# Side-chain choices in a minibinder for an ABM domain

The target is an ABM domain-containing protein from the leotiomyceta fungi, and the sequence shown may be just one domain of it. The site considered here spans strands, neighbouring loops and a helical stretch.

Target sequence: MGYVQRDAEGFVIGLEVPEDEFCVYGTIHAYPEHADALEAVYAQTNQLAKSEPGTLQYCISRDPDDATLFHMFEQYAGRAAFEQHNAQPIIQKLIQDQLFKGVKAVIVKPIPAPASAAR

Starting minibinder, 66 residues: GRHVRRALRETDELVAEYQEGRSSAAFLRLLLFAHKRVVRKARREGDFENAAELKAKIEAAERLIQ

This is the structural model for those sequences.
Amino acid sequence: MGYVQRDAEGFVIGLEVPEDEFCVYGTIHAYPEHADALEAVYAQTNQLAKSEPGTLQYCISRDPDDATLFHMFEQYAGRAAFEQHNAQPIIQKLIQDQLFKGVKAVIVKPIPAPASAAR
Amino acid sequence: GRHVRRALRETDELVAEYQEGRSSAAFLRLLLFAHKRVVRKARREGDFENAAELKAKIEAAERLIQ
């Protein structure tokens, strides 16, 4: 089952997301001239995500050896939460400004809790 | 080739989902951004007819959602 369509270089060119809880792991590939601006945006979104109800985990980091590479680890309650996160003006602006050339990602489901722990 | 033909079909499907109220303008905009990579690749490969068709669909969808 594939949530992500990729080109030959591995960049996301199509995406489905589950209606229920899911994780996103991957990398964001900045244009060199925009990498510092992209870091400034992610400094803000890392903080804003702490108050987004359906954004369960969110941490974007900049690679210590490749200044144009960012690492992402995100978890959402479902498609509705993912859409709400991406509808934020700061996220829409970074997309419109084309600060990154693309994303490489996987979308996966968290391993379910054991039935005895579900109380 | 096959990526651009897939993107042509998927753009129509994504617009339909949006128009039927099953997805948001923000979600459509995100997916259209991903499809723009497919346009660039198709142009590099010389598939100008399909690239132009996909570009036109993306632009129409963007007008639909503002």

All structures and outcomes here are computed predictions, and none has been checked by experiment. Each trial mutates the binder and compares the result with the running best, initially the starting design.

## Trial 1: Phe27→Tyr

Problem: Binder Phe27 lies in helix 2. Its contacts are unknown, because the starting design cannot be placed reliably on the target. Is the Phe27→Tyr version predicted to be a better binder?

Solution: No, the two are predicted to be on par, and the starting design stays. The variant's placement is also uncertain, so there are no contacts to interpret.

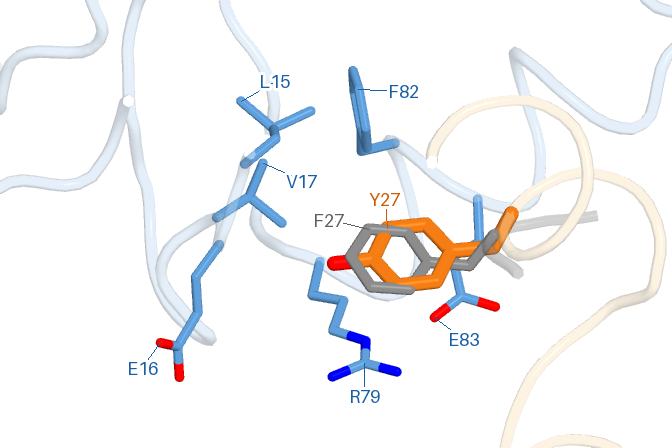
Phe27→Tyr, with the old side chain gray, the new one orange, and target residues including Arg79, Phe82 and Glu83 blue. Throughout, dashed lines are the polar contacts of just the one model drawn; the text follows the consensus of the predictions, so the two can differ.

## Trial 2: Ala34→Phe

Problem: Binder Ala34, also in helix 2, likewise has no reliable contacts. Is Ala34→Phe expected to increase affinity?

Solution: Yes, an increase is expected, and this becomes the running best. The binder now has a defined position, with Phe34 against target Val12, Ile13, Leu15 and Val103. The large ring probably anchors it on a hydrophobic patch that alanine is too small to cover.

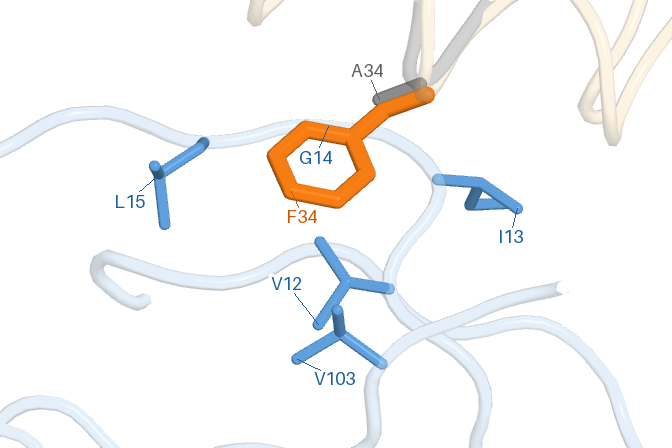
Ala34→Phe with target Val12, Ile13, Leu15 and Val103.

## Trial 3: Phe34→Met

Problem: Binder Phe34 rests on that hydrophobic patch. If we introduce Phe34→Met, does predicted binding go down?

Solution: Yes, predicted binding drops, so Phe34 stays. Methionine reaches target Val12, Ile13 and Leu15 but misses Val103, and binder Arg37 loses its packing against target Ile13. A slender, flexible chain seems to fill the space less well than a ring.

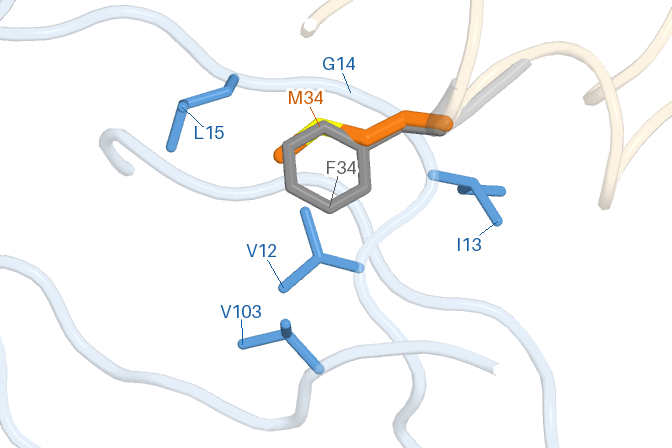
Phe34→Met with target Val12, Ile13, Leu15 and Val103.

## Trial 4: His3→Lys

Problem: Binder His3, in helix 1, lies against target Ile13. What does His3→Lys do to the modelled strength of the complex?

Solution: Nothing notable in the model, so His3 stays. Lysine still touches target Ile13. Binder Arg6 and Glu10 gain hydrogen bonds to target Gln5, while target Ile13 loses its backbone hydrogen bond with binder Arg6 and its packing with binder Arg37. These changes may cancel out.

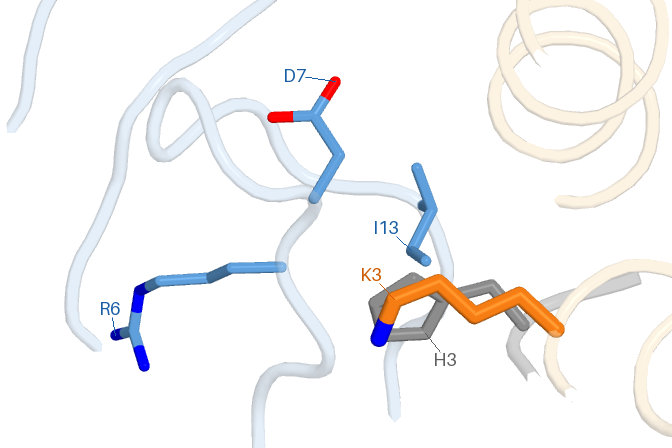
His3→Lys with target Arg6, Asp7 and Ile13.

## Trial 5: Arg29→Asn

Problem: Binder Arg29, in helix 2, hydrogen-bonds to target Gln92 and lies against both Gln92 and Gln96. Is the Arg29→Asn version predicted to bind better than the running best?

Solution: No, they are predicted to be about equal, and Arg29 stays. Asparagine keeps the hydrogen bond without the packing, which suggests that the packing adds little.

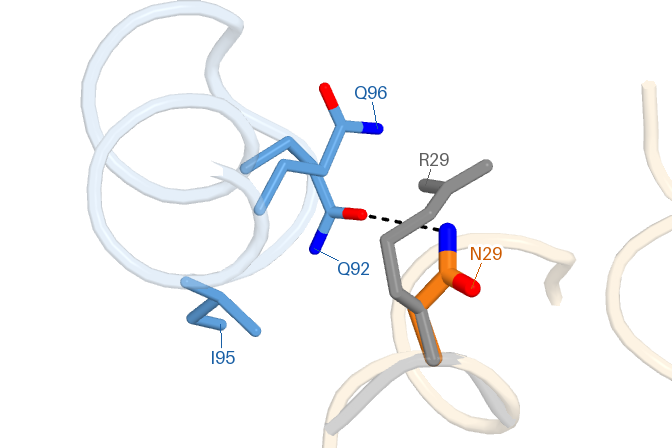
Arg29→Asn with target Gln92, Ile95 and Gln96.

## Trial 6: Phe27→Tyr

Problem: With Phe34 present, binder Phe27 nestles against target Val17, Arg79, Phe82 and Glu83. Is Phe27→Tyr expected to increase affinity in this setting?

Solution: Yes, an increase is expected, and Tyr27 joins the running best. It touches the same residues, so the contacts do not explain the gain, though a hydroxyl may suit the charged neighbours. This mutation made no clear difference in trial 1, so it probably helps only once the binder is anchored.

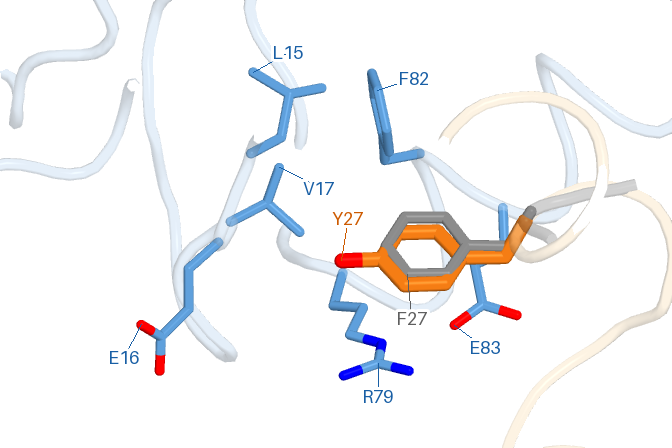
Phe27→Tyr with target Val17, Arg79, Phe82 and Glu83.

## Trial 7: Tyr27→Ser

Problem: Binder Tyr27 covers target Val17, Arg79, Phe82 and Glu83. If we introduce Tyr27→Ser, does predicted binding go down?

Solution: Yes, predicted binding falls, and Tyr27 stays. Serine hydrogen-bonds to target Glu83 but gives up the ring's packing. Binder Glu17 also loses its salt bridge to target Arg79, and binder Ser24 its hydrogen bonds to target Glu83. New hydrogen bonds from binder Glu10 to target Gln5 and from binder Arg40 to the target Lys101 backbone apparently cannot compensate.

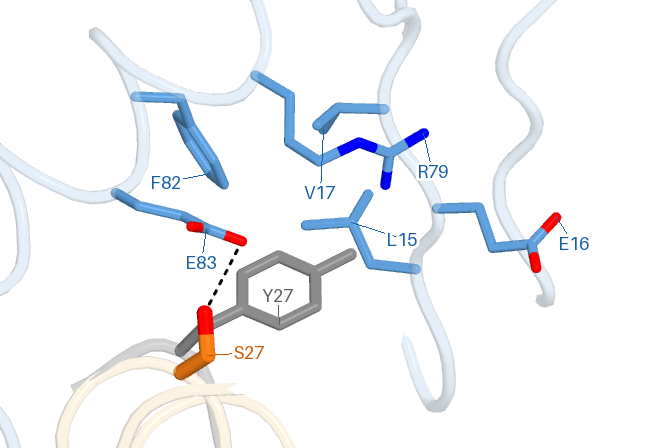
Tyr27→Ser with target Val17, Arg79, Phe82 and Glu83.

## Trial 8: Ser24→Lys

Problem: Ser24, in the binder's loop, hydrogen-bonds to target Glu83 through both backbone and side chain. What does Ser24→Lys do to the predicted strength of the complex?

Solution: It weakens the modelled complex, so Ser24 stays. Lysine merely rests against target Glu83, and packing is lost between binder Arg29 and target Gln96 and between binder Arg37 and target Ile13. Well-placed hydrogen bonds seem to matter more here than an opposite charge.

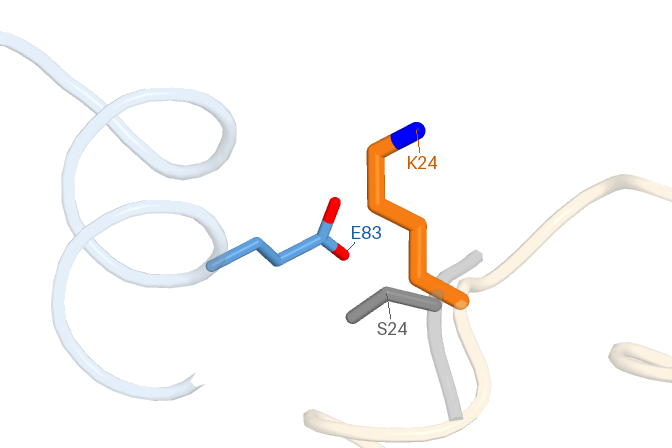
Ser24→Lys with target Glu83.

## Trial 9: Glu17→Asp

Problem: Binder Glu17, in helix 1, forms a salt bridge with target Arg79. Is the Glu17→Asp version predicted to be the better binder?

Solution: No, it is predicted to be poorer, and Glu17 stays. Aspartate keeps the charge but makes no lasting contact with the target, probably because it is one carbon too short.

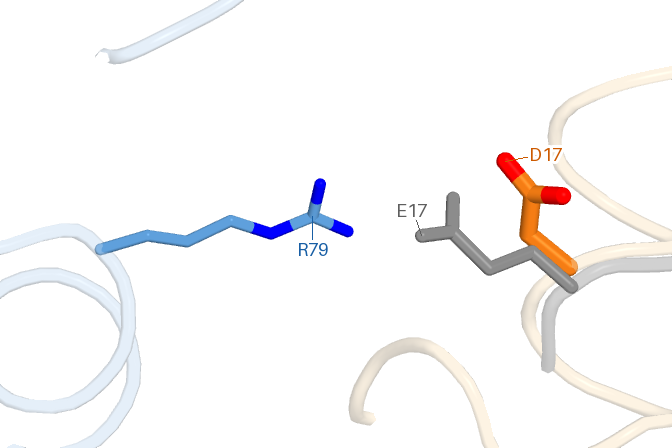
Glu17→Asp with target Arg79.

## Trial 10: Val38→Leu

Problem: Binder Val38, in helix 2, touches target Ile13. Is Val38→Leu expected to increase affinity?

Solution: No, a decrease is expected, so Val38 stays. Leucine touches the same residue, leaving the loss unexplained by contacts. Its extra bulk may fit poorly.

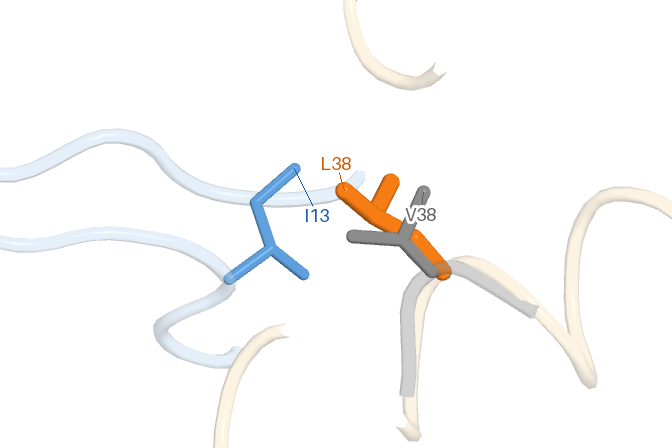
Val38→Leu with target Ile13.

## Trial 11: Val38→Ile

Problem: Binder Val38, against target Ile13, branches close to the backbone, as isoleucine does. If we introduce Val38→Ile, does predicted binding go down?

Solution: Yes, predicted binding drops, and Val38 stays. The contact with target Ile13 again persists. Since leucine and isoleucine both lose, size is a likelier cause than branching.

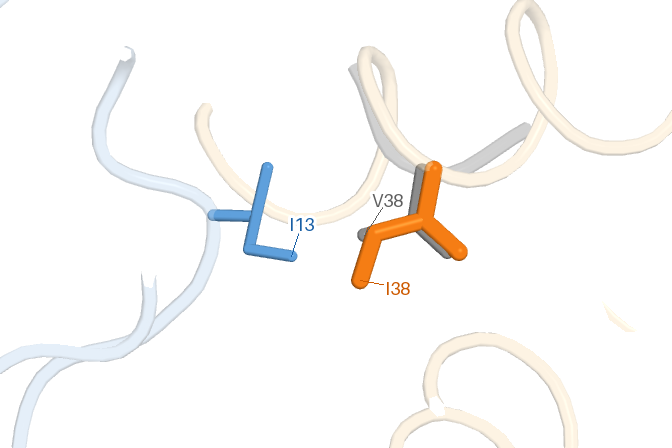
Val38→Ile with target Ile13.

## Trial 12: Lys41→Tyr

Problem: Binder Lys41, in helix 2, leans on target Asp7. What does Lys41→Tyr do to the modelled strength of the complex?

Solution: Nothing notable is predicted, and the running best is unchanged. Tyrosine has no persistent target contact, suggesting that lysine contributes little despite its acidic neighbour.

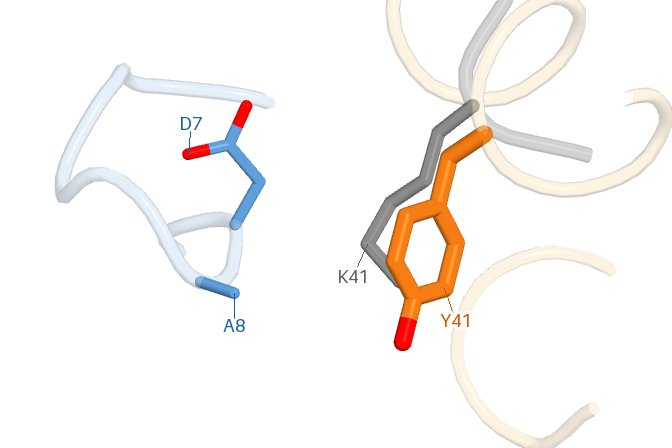
Lys41→Tyr with target Asp7 and Ala8.

## Trial 13: Arg37→His

Problem: Binder Arg37, in helix 2, forms salt bridges with target Asp7 and Glu9, lies against target Phe11 and Ile13, and hydrogen-bonds to the target Lys101 backbone. Is the Arg37→His version predicted to bind better?

Solution: No, it is predicted to bind more poorly, so Arg37 stays. Histidine only grazes target Val12, Ile13 and Lys101. Shorter and mostly uncharged, it probably cannot span the acidic loop residues.

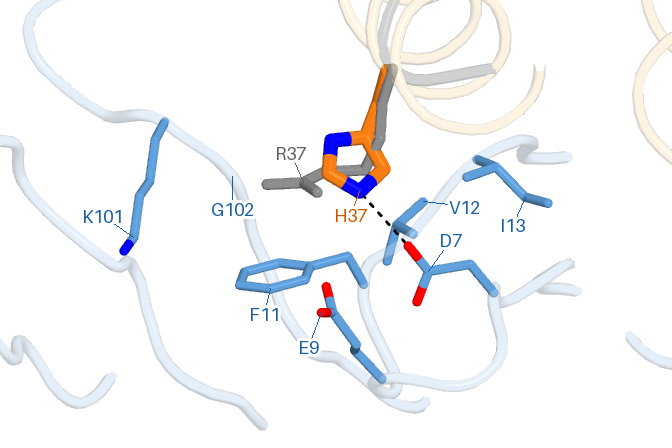
Arg37→His with target Asp7, Glu9, Phe11, Ile13 and Lys101.

## Trial 14: Lys41→Ile

Problem: Binder Lys41 touches target Asp7 without forming a salt bridge. Is Lys41→Ile expected to increase affinity?

Solution: Yes, a large increase is expected, and Ile41 joins the running best. Isoleucine also touches target Asp7, so the contacts do not account for the gain. Tyrosine removed the charge without benefit, which suggests that isoleucine's compact, nonpolar shape matters.

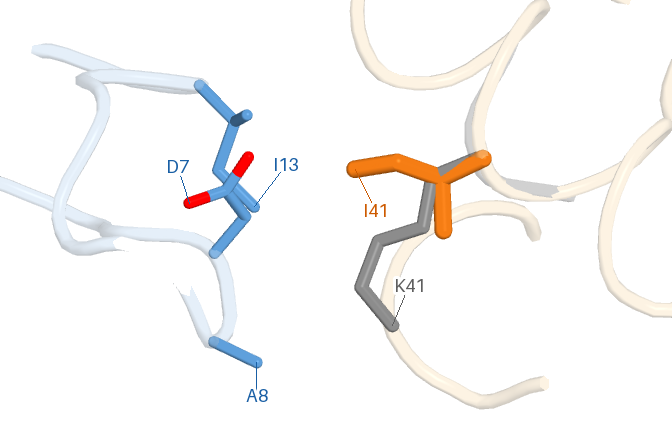
Lys41→Ile with target Asp7, Ala8 and Ile13.

## Trial 15: Val38→Tyr

Problem: Binder Val38, now about a helical turn from Ile41, still meets target Ile13. If we introduce Val38→Tyr, does predicted binding go down?

Solution: Yes, predicted binding drops sharply, and Val38 stays. Target Ile13 touches the tyrosine and gains contact with binder Ile41, but loses binder His3. The ring may crowd this corner, in line with the losses for leucine and isoleucine.

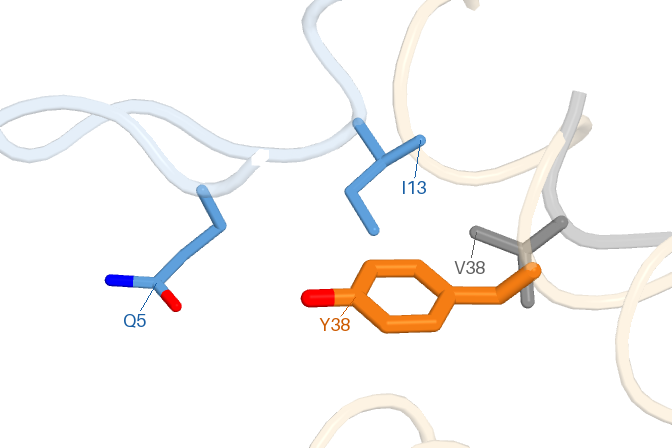
Val38→Tyr with target Gln5 and Ile13.

## Trial 16: Arg37→His

Problem: With Ile41 present, binder Arg37 still engages target Asp7, Glu9, Phe11, Ile13 and Lys101. What does Arg37→His do to the predicted strength of this complex?

Solution: It weakens the modelled complex, so Arg37 stays. Histidine hydrogen-bonds to target Asp7 and touches Asp7 and Ile13, while binder Leu30 loses contact with target Ile95. The hydrogen bond appears a poor substitute for arginine's salt bridges and reach.

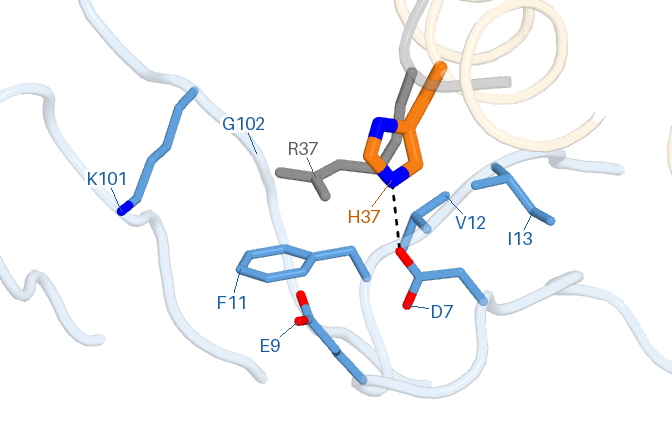
Arg37→His with target Asp7, Glu9, Phe11, Ile13 and Lys101.

## Trial 17: Ser23→Lys

Problem: Ser23, in the binder's loop, just brushes target Arg79 and Glu83. Is the Ser23→Lys version predicted to bind better than the running best?

Solution: No, it is predicted to be far poorer, and Ser23 stays. Lysine forms a salt bridge with target Glu16 but lies against the positively charged target Arg79, which loses its salt bridge with binder Glu17 and its packing with binder Tyr27. That tyrosine gains a hydrogen bond to the target Val17 backbone, while binder Arg29 leaves target Gln96. Repulsion and disruption around target Arg79 probably outweigh the gains.

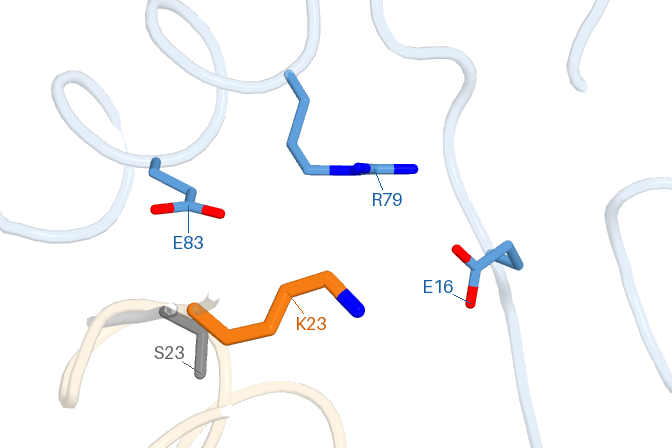
Ser23→Lys with target Glu16, Arg79 and Glu83.

## Trial 18: Phe34→Met

Problem: Binder Phe34 sits on target Val12, Ile13, Leu15 and Val103. Now that the binder carries Tyr27 and Ile41, is Phe34→Met expected to increase affinity?

Solution: No, a decrease is expected, and Phe34 stays. Methionine again misses target Val103 while keeping the other partners, so covering the whole patch seems to matter in either setting.

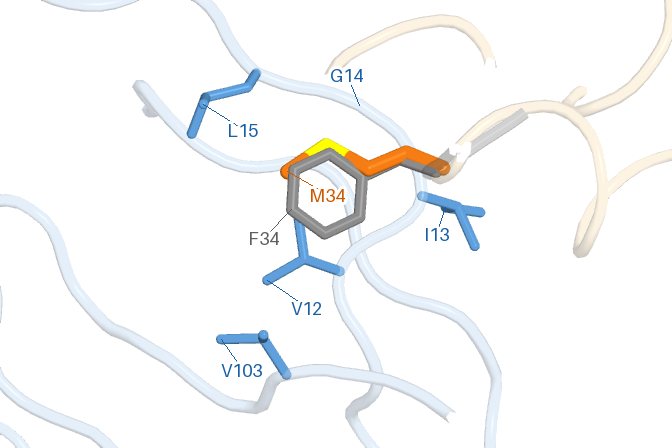
Phe34→Met with target Val12, Ile13, Leu15 and Val103.

## Trial 19: Tyr27→Ile

Problem: In the running best, binder Tyr27 lies against target Arg79, Phe82 and Glu83. If we introduce Tyr27→Ile, does predicted binding go down?

Solution: Yes, predicted binding drops, so Tyr27 stays. Isoleucine keeps target Phe82 and Glu83 but misses Arg79. Binder Glu17 loses its salt bridge to target Arg79, and binder Ser24 its backbone hydrogen bond to target Glu83. Serine caused similar losses, suggesting that the ring supports these neighbouring interactions.

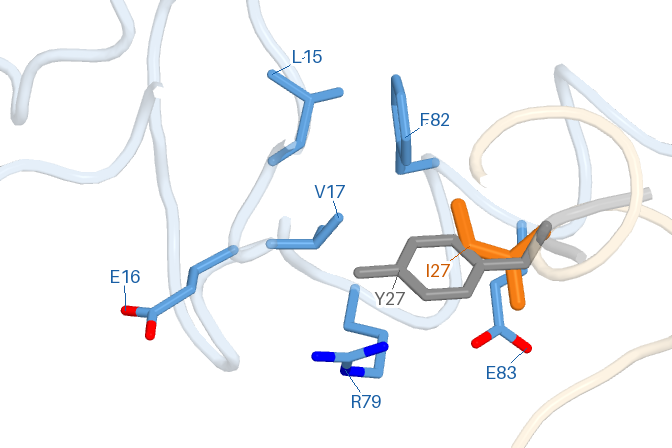
Tyr27→Ile with target Arg79, Phe82 and Glu83.

## The overall best: Phe27→Tyr + Ala34→Phe + Lys41→Ile

This design is predicted to bind far better than the start, and its interface is modelled with confidence.

Final sequence: GRHVRRALRETDELVAEYQEGRSSAAYLRLLLFFHKRVVRIARREGDFENAAELKAKIEAAERLIQ

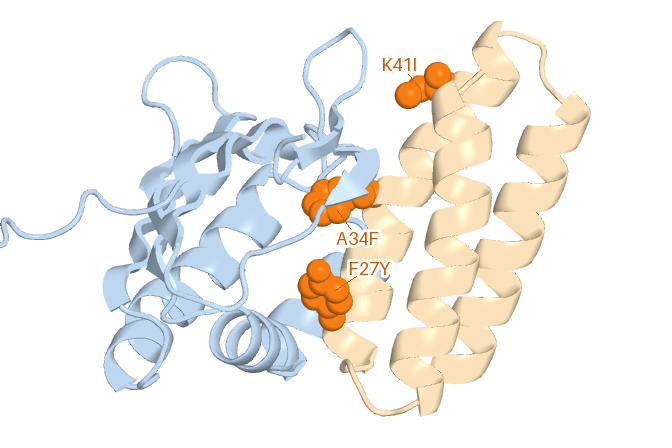
The whole final complex, with the target pale blue, the binder pale orange, and the side chains that differ from the start as orange spheres.

## What this target wants from a binder

The predictions favor an interface carried mainly by binder helix 2. Phenylalanine at position 34 covers target Val12, Ile13, Leu15 and Val103, and tyrosine at 27 lies across target Arg79, Phe82 and Glu83. Arginine at 37 reaches target Asp7 and Glu9, with a small valine favored at 38 and isoleucine at 41. Binder Leu30, Leu31 and Phe33 add hydrophobic contacts, though no trial tests them.

Outside that helix, the predictions favor glutamate at binder position 17 to reach target Arg79, and serine at 24 to hydrogen-bond with target Glu83. Binder positions 3 and 29 tolerate the replacements tried.

For the binder, the predictions argue against removing the ring at 27 or 34, shortening the charged side chains at 17 or 37, and enlarging 38. They also disfavor lysine in the loop, especially at 23, where its charge lands beside target Arg79.